Client: The target is an antibiotic biosynthesis monooxygenase from a Chloroflexota bacterium, or possibly one domain of it. The site spans a strand, the loop after it and nearby helical surface.

Target sequence: MIIFEWSLRLAGDGEPPAAEDTGIWLQRQFAGIGWPPPRIFHSNADRDLLRVECRFEDLDSFESAWPRFESAGLGRRLGRELGLEFDDASECRQLYSTQYVRSAVDET

Starting binder, a 91-residue minibinder: GEPREPTPAERREFARKFREYQRVKRIIEANGNRPTPAQEAERERLGRELLAMVRDFEGEPPSRYLEYRVIDIDLEDDGNLVITYRISPKR

Predicted structure:
């Protein structure tokens, strides 16, 4: 499983949109490009920061979906329509159900 | 490609390299998460090598659009291996 995460930050001095409104907007955009629906939540550490999470079944599914995400131009539209911008850091986590790490330890 | 079973030698090499990676992480953590350039390079090298082994065993195809920089590898209590990546466009 791949978990793709990033943050959205207020681009200016105004009030951030509600996470619910941002979520509705992103779900609409992602449906339009065939991406799975995002989850959106506030950062506990930084009230001006929204966390966005998308889940993919595997690396191939994530890689196959990437060109449509990249071409969607969401950065400009976030600024224009919501007053938000991407934070610079994009991360993903990959989970492997692996027996060989445990088996190697047991064979010491 | 297709997933495969690592050989006993490959499993031992993975475990050795994973223990080495964990040792470097513990040293960095003991120093307040402030690695020296050498420690950072060592962690990055070990992370790349471990990822290459995992991708080979799992039969994962080469990345087409993204580069994945390993920033953490951890083993969860349930036995899942979790790799955290920083991603960037492939040139």
């Amino acid at each position: 499983m791949i978990i793709f995460e990033w943050s959205l930050r207020l681009a200016g001095d105004g009030e951030p949109p509600a996470a619910e409104d941002t979520g509705i907007w992103l779900q609409r955009q992602f449906a339009g490009i065939g991406w799975p629906p995002p989850r959106i939540f506030h950062s506990n550490a930084d009230r001006d920061l929204l966390r966005v999470e998308c889940r993919f079944e595997d690396l191939d599914s994530f890689e196959s979906a990437w060109p449509r995400f990249e071409s969607a131009g969401l950065g400009r539209r976030l600024g224009r329509e919501l007053g938000l911008e991407f934070d610079d850091a994009s991360e993903c986590r990959q989970l492997y159900s692996t027996q060989y790490v445990r088996s190697a330890v047991d064979e010491t | 490609g297709e997933p495969r079973e690592p050989t006993p030698a490959e499993r031992r090499e993975f475990a050795r390299k994973f223990r080495e990676y964990q040792r470097v992480k513990r040293i960095i953590e003991a120093n307040g998460n402030r690695p020296t350039p050498a420690q950072e390079a060592e962690r990055e090298r070990l992370g790349r090598e471990l990822l290459a082994m995992v991708r080979d065993f799992e039969g994962e195809p080469p990345s087409r659009y993204l580069e994945y920089r390993v920033i953490d590898i951890d083993l969860e209590d349930d036995g899942n291996l979790v790799i955290t990546y920083r991603i960037s466009p492939k040139r």

How does the binder sit there?

Consultant: Its second strand pairs with the target's strand from Ser90 to Tyr96, while its helices approach the target's Tyr100. All structures and binding effects here are computed, not measured. Each trial is compared with the working design, the best so far.

Client: For the first trial, say whether p.Tyr85Met raises binding.

Consultant: It does, as predicted, so Met85 enters the working design. This position on the binder's second strand keeps its backbone hydrogen bond and packing with the target's Cys92, but loses tyrosine's contacts with Gln94. The binder's Ile87 now also touches Cys92. A flexible, nonpolar chain may fit here better than a rigid ring.

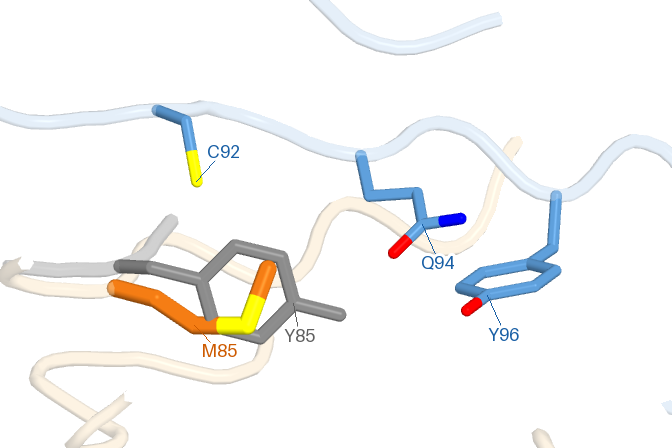
The p.Tyr85Met mutation beside target Cys92, Gln94 and Tyr96, with the old side chain gray, the new one orange and target residues blue. Throughout, dashed lines are the polar contacts of just the one model drawn; the text goes by what most predictions agree on, which may be fewer bonds.

Client: With p.Val54Tyr and p.Tyr68Leu together, is binding tightened or loosened?

Consultant: Greatly loosened, by the look of the prediction. On the binder's first strand, Tyr68 lies against the target's Leu59, Phe62, Glu63 and Cys92 and hydrogen-bonds to Glu63; leucine retains only Leu59. In the second helix, position 54 trades target Tyr96 for Tyr100, and the binder's Glu60 also loses Tyr96. Either mutation could be responsible.

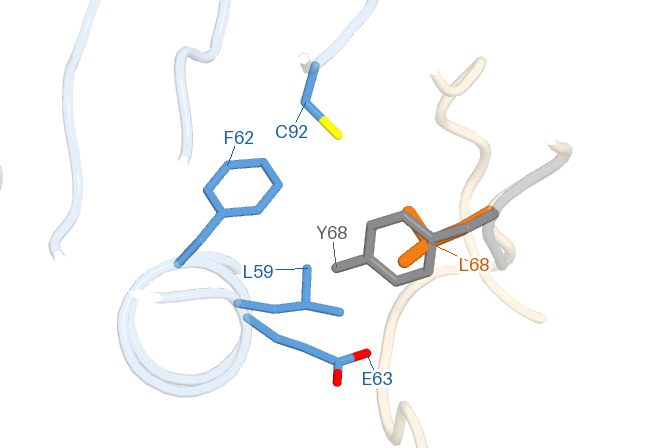
The p.Tyr68Leu mutation with target Leu59, Phe62, Glu63 and Cys92.

Client: Classify the effect of p.Glu5Arg on binding as increased, decreased or unchanged.

Consultant: Essentially unchanged in the model, so Glu5 stays. This binder loop residue only grazes the target's Tyr100, and arginine finds no lasting partner, which probably explains why reversing the charge matters so little.

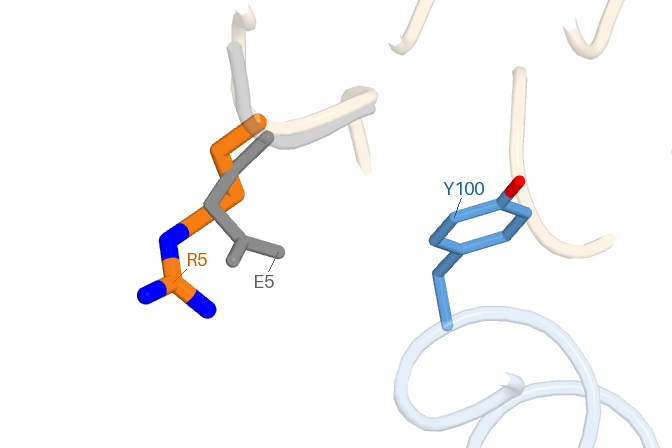
The p.Glu5Arg mutation near target Tyr100.

Client: Predict the outcome of p.Met85Arg on complex formation.

Consultant: It is predicted to be disfavored, so Met85 stays. Arginine keeps the backbone bond to the target's Cys92 and adds hydrogen bonds to Gln94 and Tyr96, but gives up packing against Cys92. The binder's Arg64 also loses its salt bridge to target Asp60. Since tyrosine bonds to Gln94 too and also trails methionine, nonpolar fit seems to matter more here than extra hydrogen bonds.

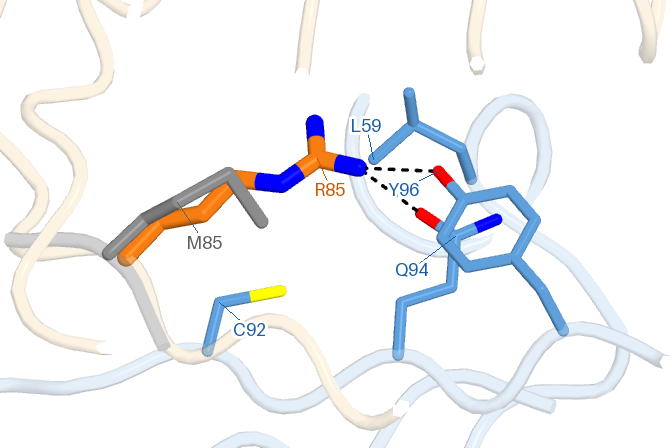
The p.Met85Arg mutation with target Leu59, Cys92, Gln94 and Tyr96.

Client: Say whether p.Tyr21Phe raises binding.

Consultant: It doesn't; predicted binding is flat, and Tyr21 remains. Neither ring, in the binder's first helix, makes steady contact with the target, so removing the hydroxyl presumably costs nothing there.

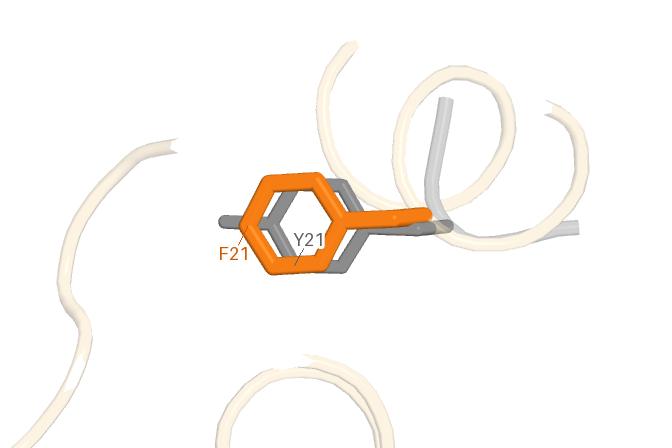
The p.Tyr21Phe mutation, with no target residue close enough to draw.

Client: Do p.Tyr65Asn and p.Leu66Tyr together tighten or loosen binding?

Consultant: They loosen it sharply in the prediction. The binder's loop residue Tyr65 rests against the target's Glu63, Trp66 and Pro67, with a backbone hydrogen bond to Glu63; asparagine holds none of these. Next door, the binder's Leu66 touches target Phe62 and Trp66, whereas tyrosine exchanges Phe62 for Glu63. The binder's Arg64 loses its polar contacts too. Poorer coverage of this largely hydrophobic helical patch is a plausible cause, though the two effects cannot be separated.

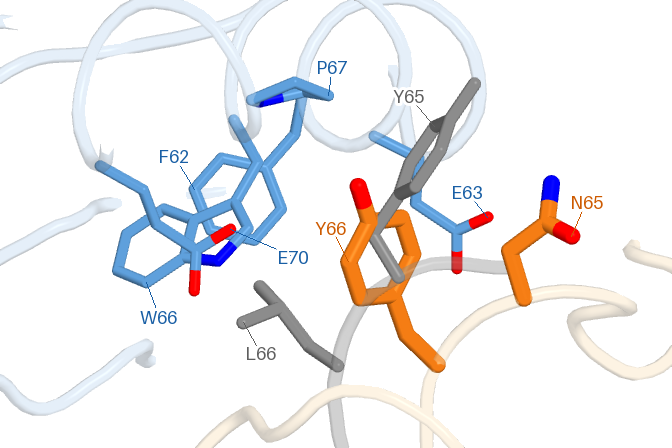
The p.Tyr65Asn and p.Leu66Tyr mutations with target Phe62, Glu63, Trp66, Pro67 and Glu70.

Client: Is binding increased, decreased or unchanged by p.Asn80Trp?

Consultant: Increased, the model predicts, and Trp80 joins the working design. Near the start of the binder's second strand, asparagine hydrogen-bonds to the target's Ser97. Tryptophan instead spreads across Leu95, Tyr96 and Ser97, and its broad ring probably buries more nonpolar surface. Elsewhere, the binder's Arg55 gains a hydrogen bond to target Gln94, while the binder's Arg64 loses its polar contacts.

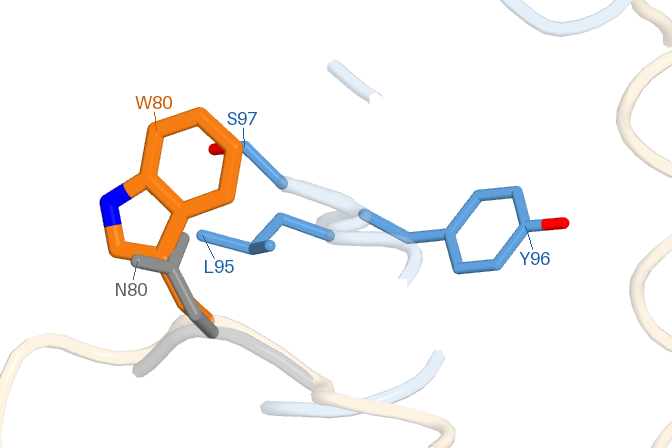
The p.Asn80Trp mutation with target Leu95, Tyr96 and Ser97.

Client: Predict how p.Phe14Thr with p.Ala15Gln affects complex formation.

Consultant: It is predicted to be favored, and both are carried forward. In the binder's first helix, position 14 shifts from the target's Val101 to Tyr100. Position 15 leaves target Ala104 to lie against Val101 and Arg102, hydrogen-bonding to the latter's backbone. The binder's Phe18 also settles against Val101. Glutamine's reach and amide plausibly suit this exposed backbone, but the gain belongs to the pair.

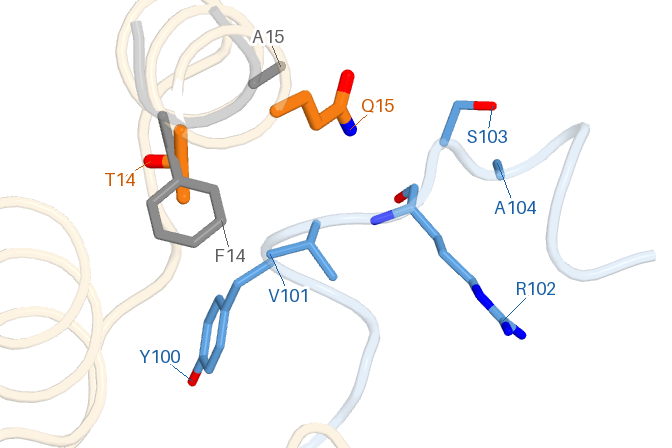
The p.Phe14Thr and p.Ala15Gln mutations with target Tyr100, Val101, Arg102 and Ala104.

Client: Say whether p.Glu60Leu raises binding.

Consultant: It doesn't; it lowers predicted binding steeply. From the loop after the binder's second helix, Glu60 touches the target's Leu59 and Tyr96 and hydrogen-bonds to Gln94 and Tyr96. Leucine touches Leu59 and target Asp60, but its side chain cannot accept hydrogen bonds, which likely accounts for much of the loss. The binder's Thr14 and Gln15 lose contacts as well.

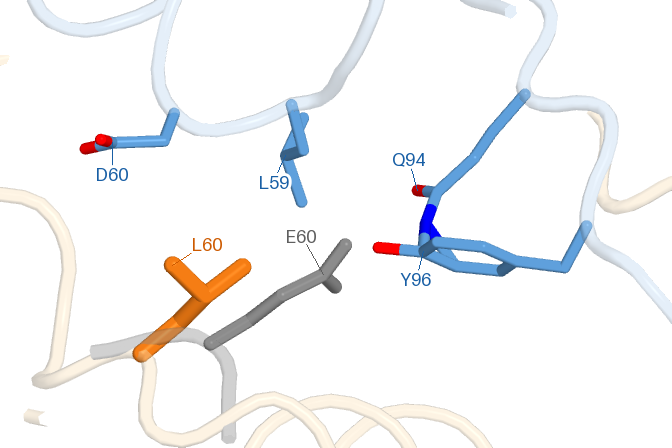
The p.Glu60Leu mutation with target Leu59, Asp60, Gln94 and Tyr96.

Client: With p.Glu58Lys, is binding tightened or loosened?

Consultant: Loosened, going by the model. In the binder's second helix, both side chains lie against the target's Tyr96 and Tyr100, but only glutamate hydrogen-bonds to Tyr100. A carboxylate is a good acceptor for a tyrosine hydroxyl, and lysine apparently cannot compensate by packing alone.

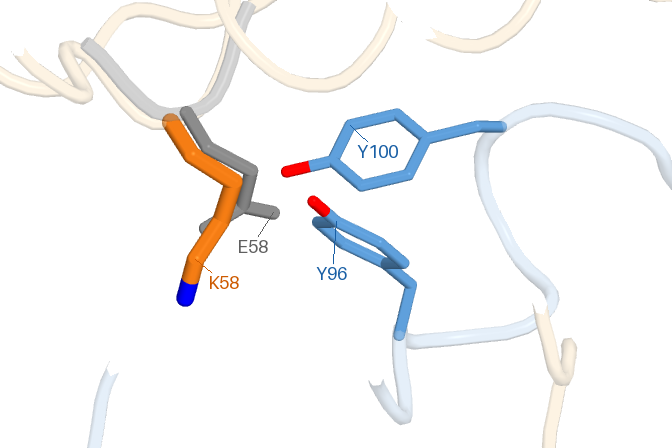
The p.Glu58Lys mutation with target Tyr96 and Tyr100.

Client: How would you classify the effect of p.Trp80Tyr?

Consultant: As a predicted decrease in binding. In the working design, Trp80 covers the target's Leu95 and Tyr96, while tyrosine reaches only Leu95. The bond from binder Arg55 to target Gln94 also goes. An aromatic ring alone seems insufficient; tryptophan's breadth may be what counts.

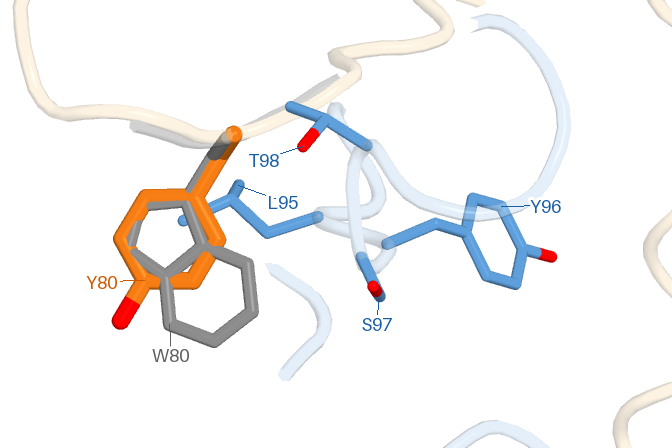
The p.Trp80Tyr mutation with target Leu95, Tyr96, Ser97 and Thr98.

Client: Predict the outcome of p.Gly79Ala on complex formation.

Consultant: It is predicted to leave complex formation about the same, so Gly79 stays. At this end of the binder's second strand, either residue merely brushes the target's Thr98. The added methyl seems neither to clash nor to fill anything.

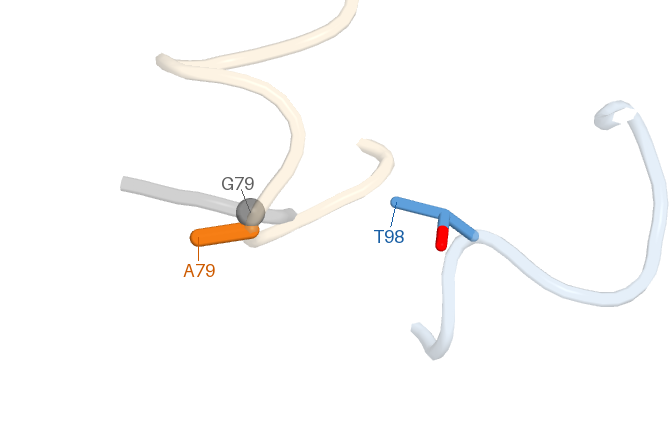
The p.Gly79Ala mutation near target Thr98.

Client: Say whether p.Trp80Asp raises binding.

Consultant: It doesn't; predicted binding falls. Like tyrosine, aspartate keeps the target's Leu95 but loses Tyr96, and it sets a charge beside a nonpolar side chain. Tryptophan does better than asparagine, tyrosine and aspartate, suggesting that this position needs a large hydrophobic face.

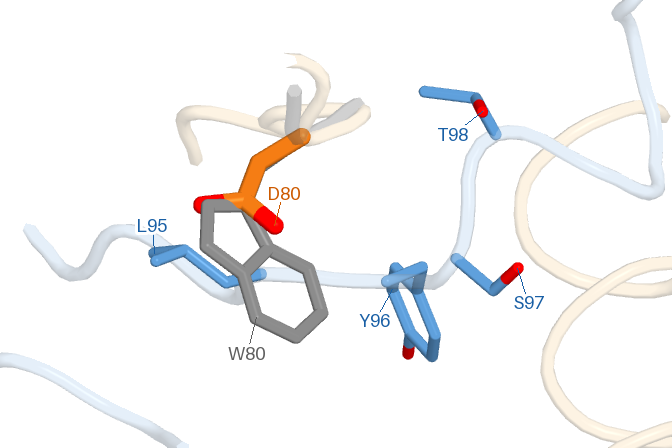
The p.Trp80Asp mutation with target Leu95, Tyr96, Ser97 and Thr98.

Client: Does p.Pro89Val tighten or loosen binding?

Consultant: It loosens it greatly, according to the prediction. At the far end of the binder's second strand, proline only skims the target's Glu70, and valine skims Trp66 and Glu70. Those contacts don't explain so large a drop. Proline's rigidity may position the strand, since the binder's Ile87 loses its packing against target Ser90.

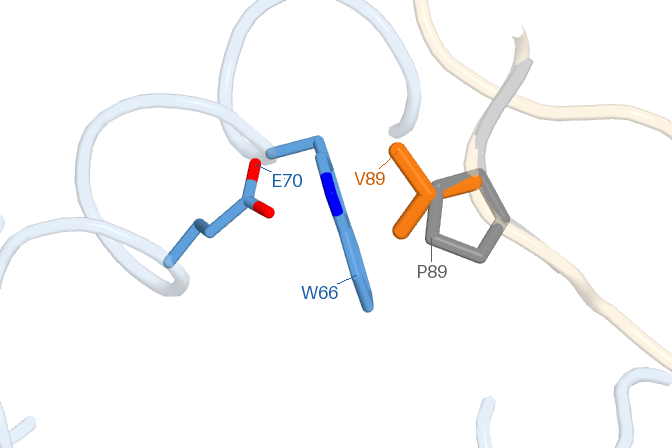
The p.Pro89Val mutation near target Trp66 and Glu70.

Client: Classify binding with p.Gln15Asn plus p.Glu60Asp: increased, decreased or unchanged?

Consultant: Decreased, as modelled. Each mutation shortens a binder side chain by one carbon while keeping its chemistry. Asn15 loses the hydrogen bond to the backbone of target Arg102 and hardly reaches Val101. The binder's Asp60 still meets target Leu59 and bonds to Gln94, but loses Tyr96. Reach appears to matter, though either mutation could dominate.

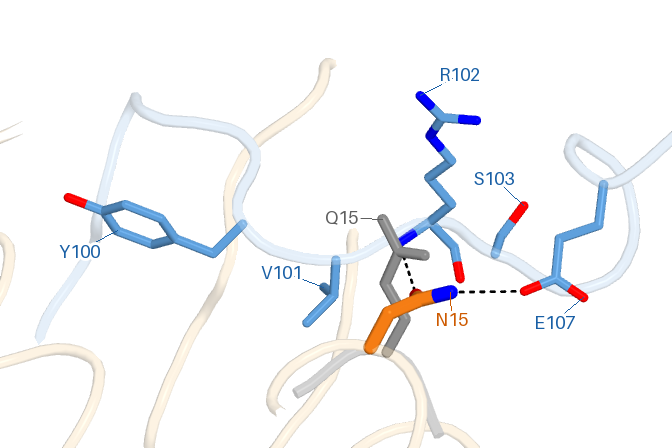
The p.Gln15Asn mutation with target Tyr100, Val101, Arg102 and Ser103.

Client: Predict the outcome of p.Gln15Gly with p.Arg55Gln on complex formation.

Consultant: It is predicted to be strongly disfavored. Glycine gives up the hold on the target's Val101 and Arg102, and may also destabilize the binder's first helix. In the second helix, Arg55 lies against target Leu59 and hydrogen-bonds to Gln94, whereas glutamine makes only glancing contacts. Both positions lose their grip, so neither can be blamed alone.

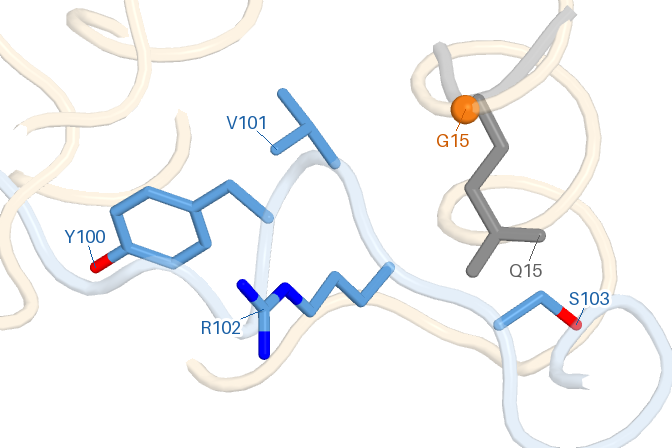
The p.Gln15Gly mutation with target Tyr100, Val101, Arg102 and Ser103.

Client: Which design comes out best overall?

Consultant: The one carrying p.Phe14Thr, p.Ala15Gln, p.Asn80Trp and p.Tyr85Met. It is predicted to bind far better than the starting design, and its interface is modelled with confidence.

Final sequence: GEPREPTPAERRETQRKFREYQRVKRIIEANGNRPTPAQEAERERLGRELLAMVRDFEGEPPSRYLEYRVIDIDLEDDGWLVITMRISPKR

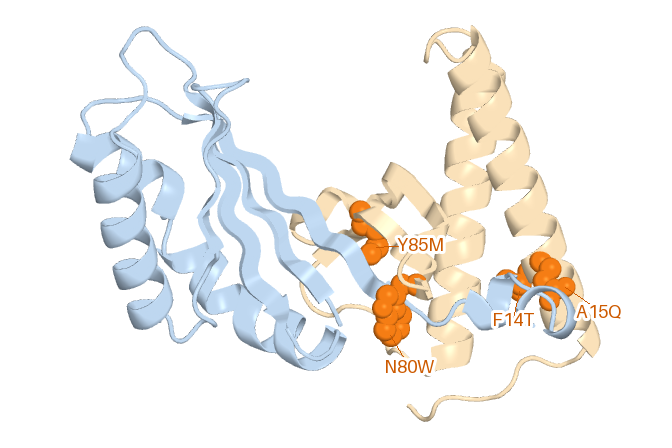
The whole final complex, with the target pale blue, the binder pale orange and side chains that differ from the start as orange spheres.

Client: What does this target want from a binder?

Consultant: The predictions favor a paired strand, with binder Leu81, Ile83, Met85 and Ile87 making backbone hydrogen bonds to target Tyr96, Gln94, Cys92 and Ser90. Along it, they favor a broad tryptophan at 80, a flexible nonpolar chain at 85 and proline at 89.

They also favor glutamates at binder positions 58 and 60, accepting hydrogen bonds from target Tyr100 and from Gln94 and Tyr96, respectively. On evidence from paired mutations only, they support the binder's Thr14 and Gln15 near target Tyr100 to Arg102, its Val54 and Arg55 in the second helix, and its Tyr65, Leu66 and Tyr68 against the target's helical patch.

They argue against smaller residues at binder position 80, arginine at 85, valine at 89, lysine at 58 and leucine at 60, and, less certainly, against shortening Gln15 or Glu60. The mutations tried at 5, 21 and 79, which have little or no target contact, make little predicted difference.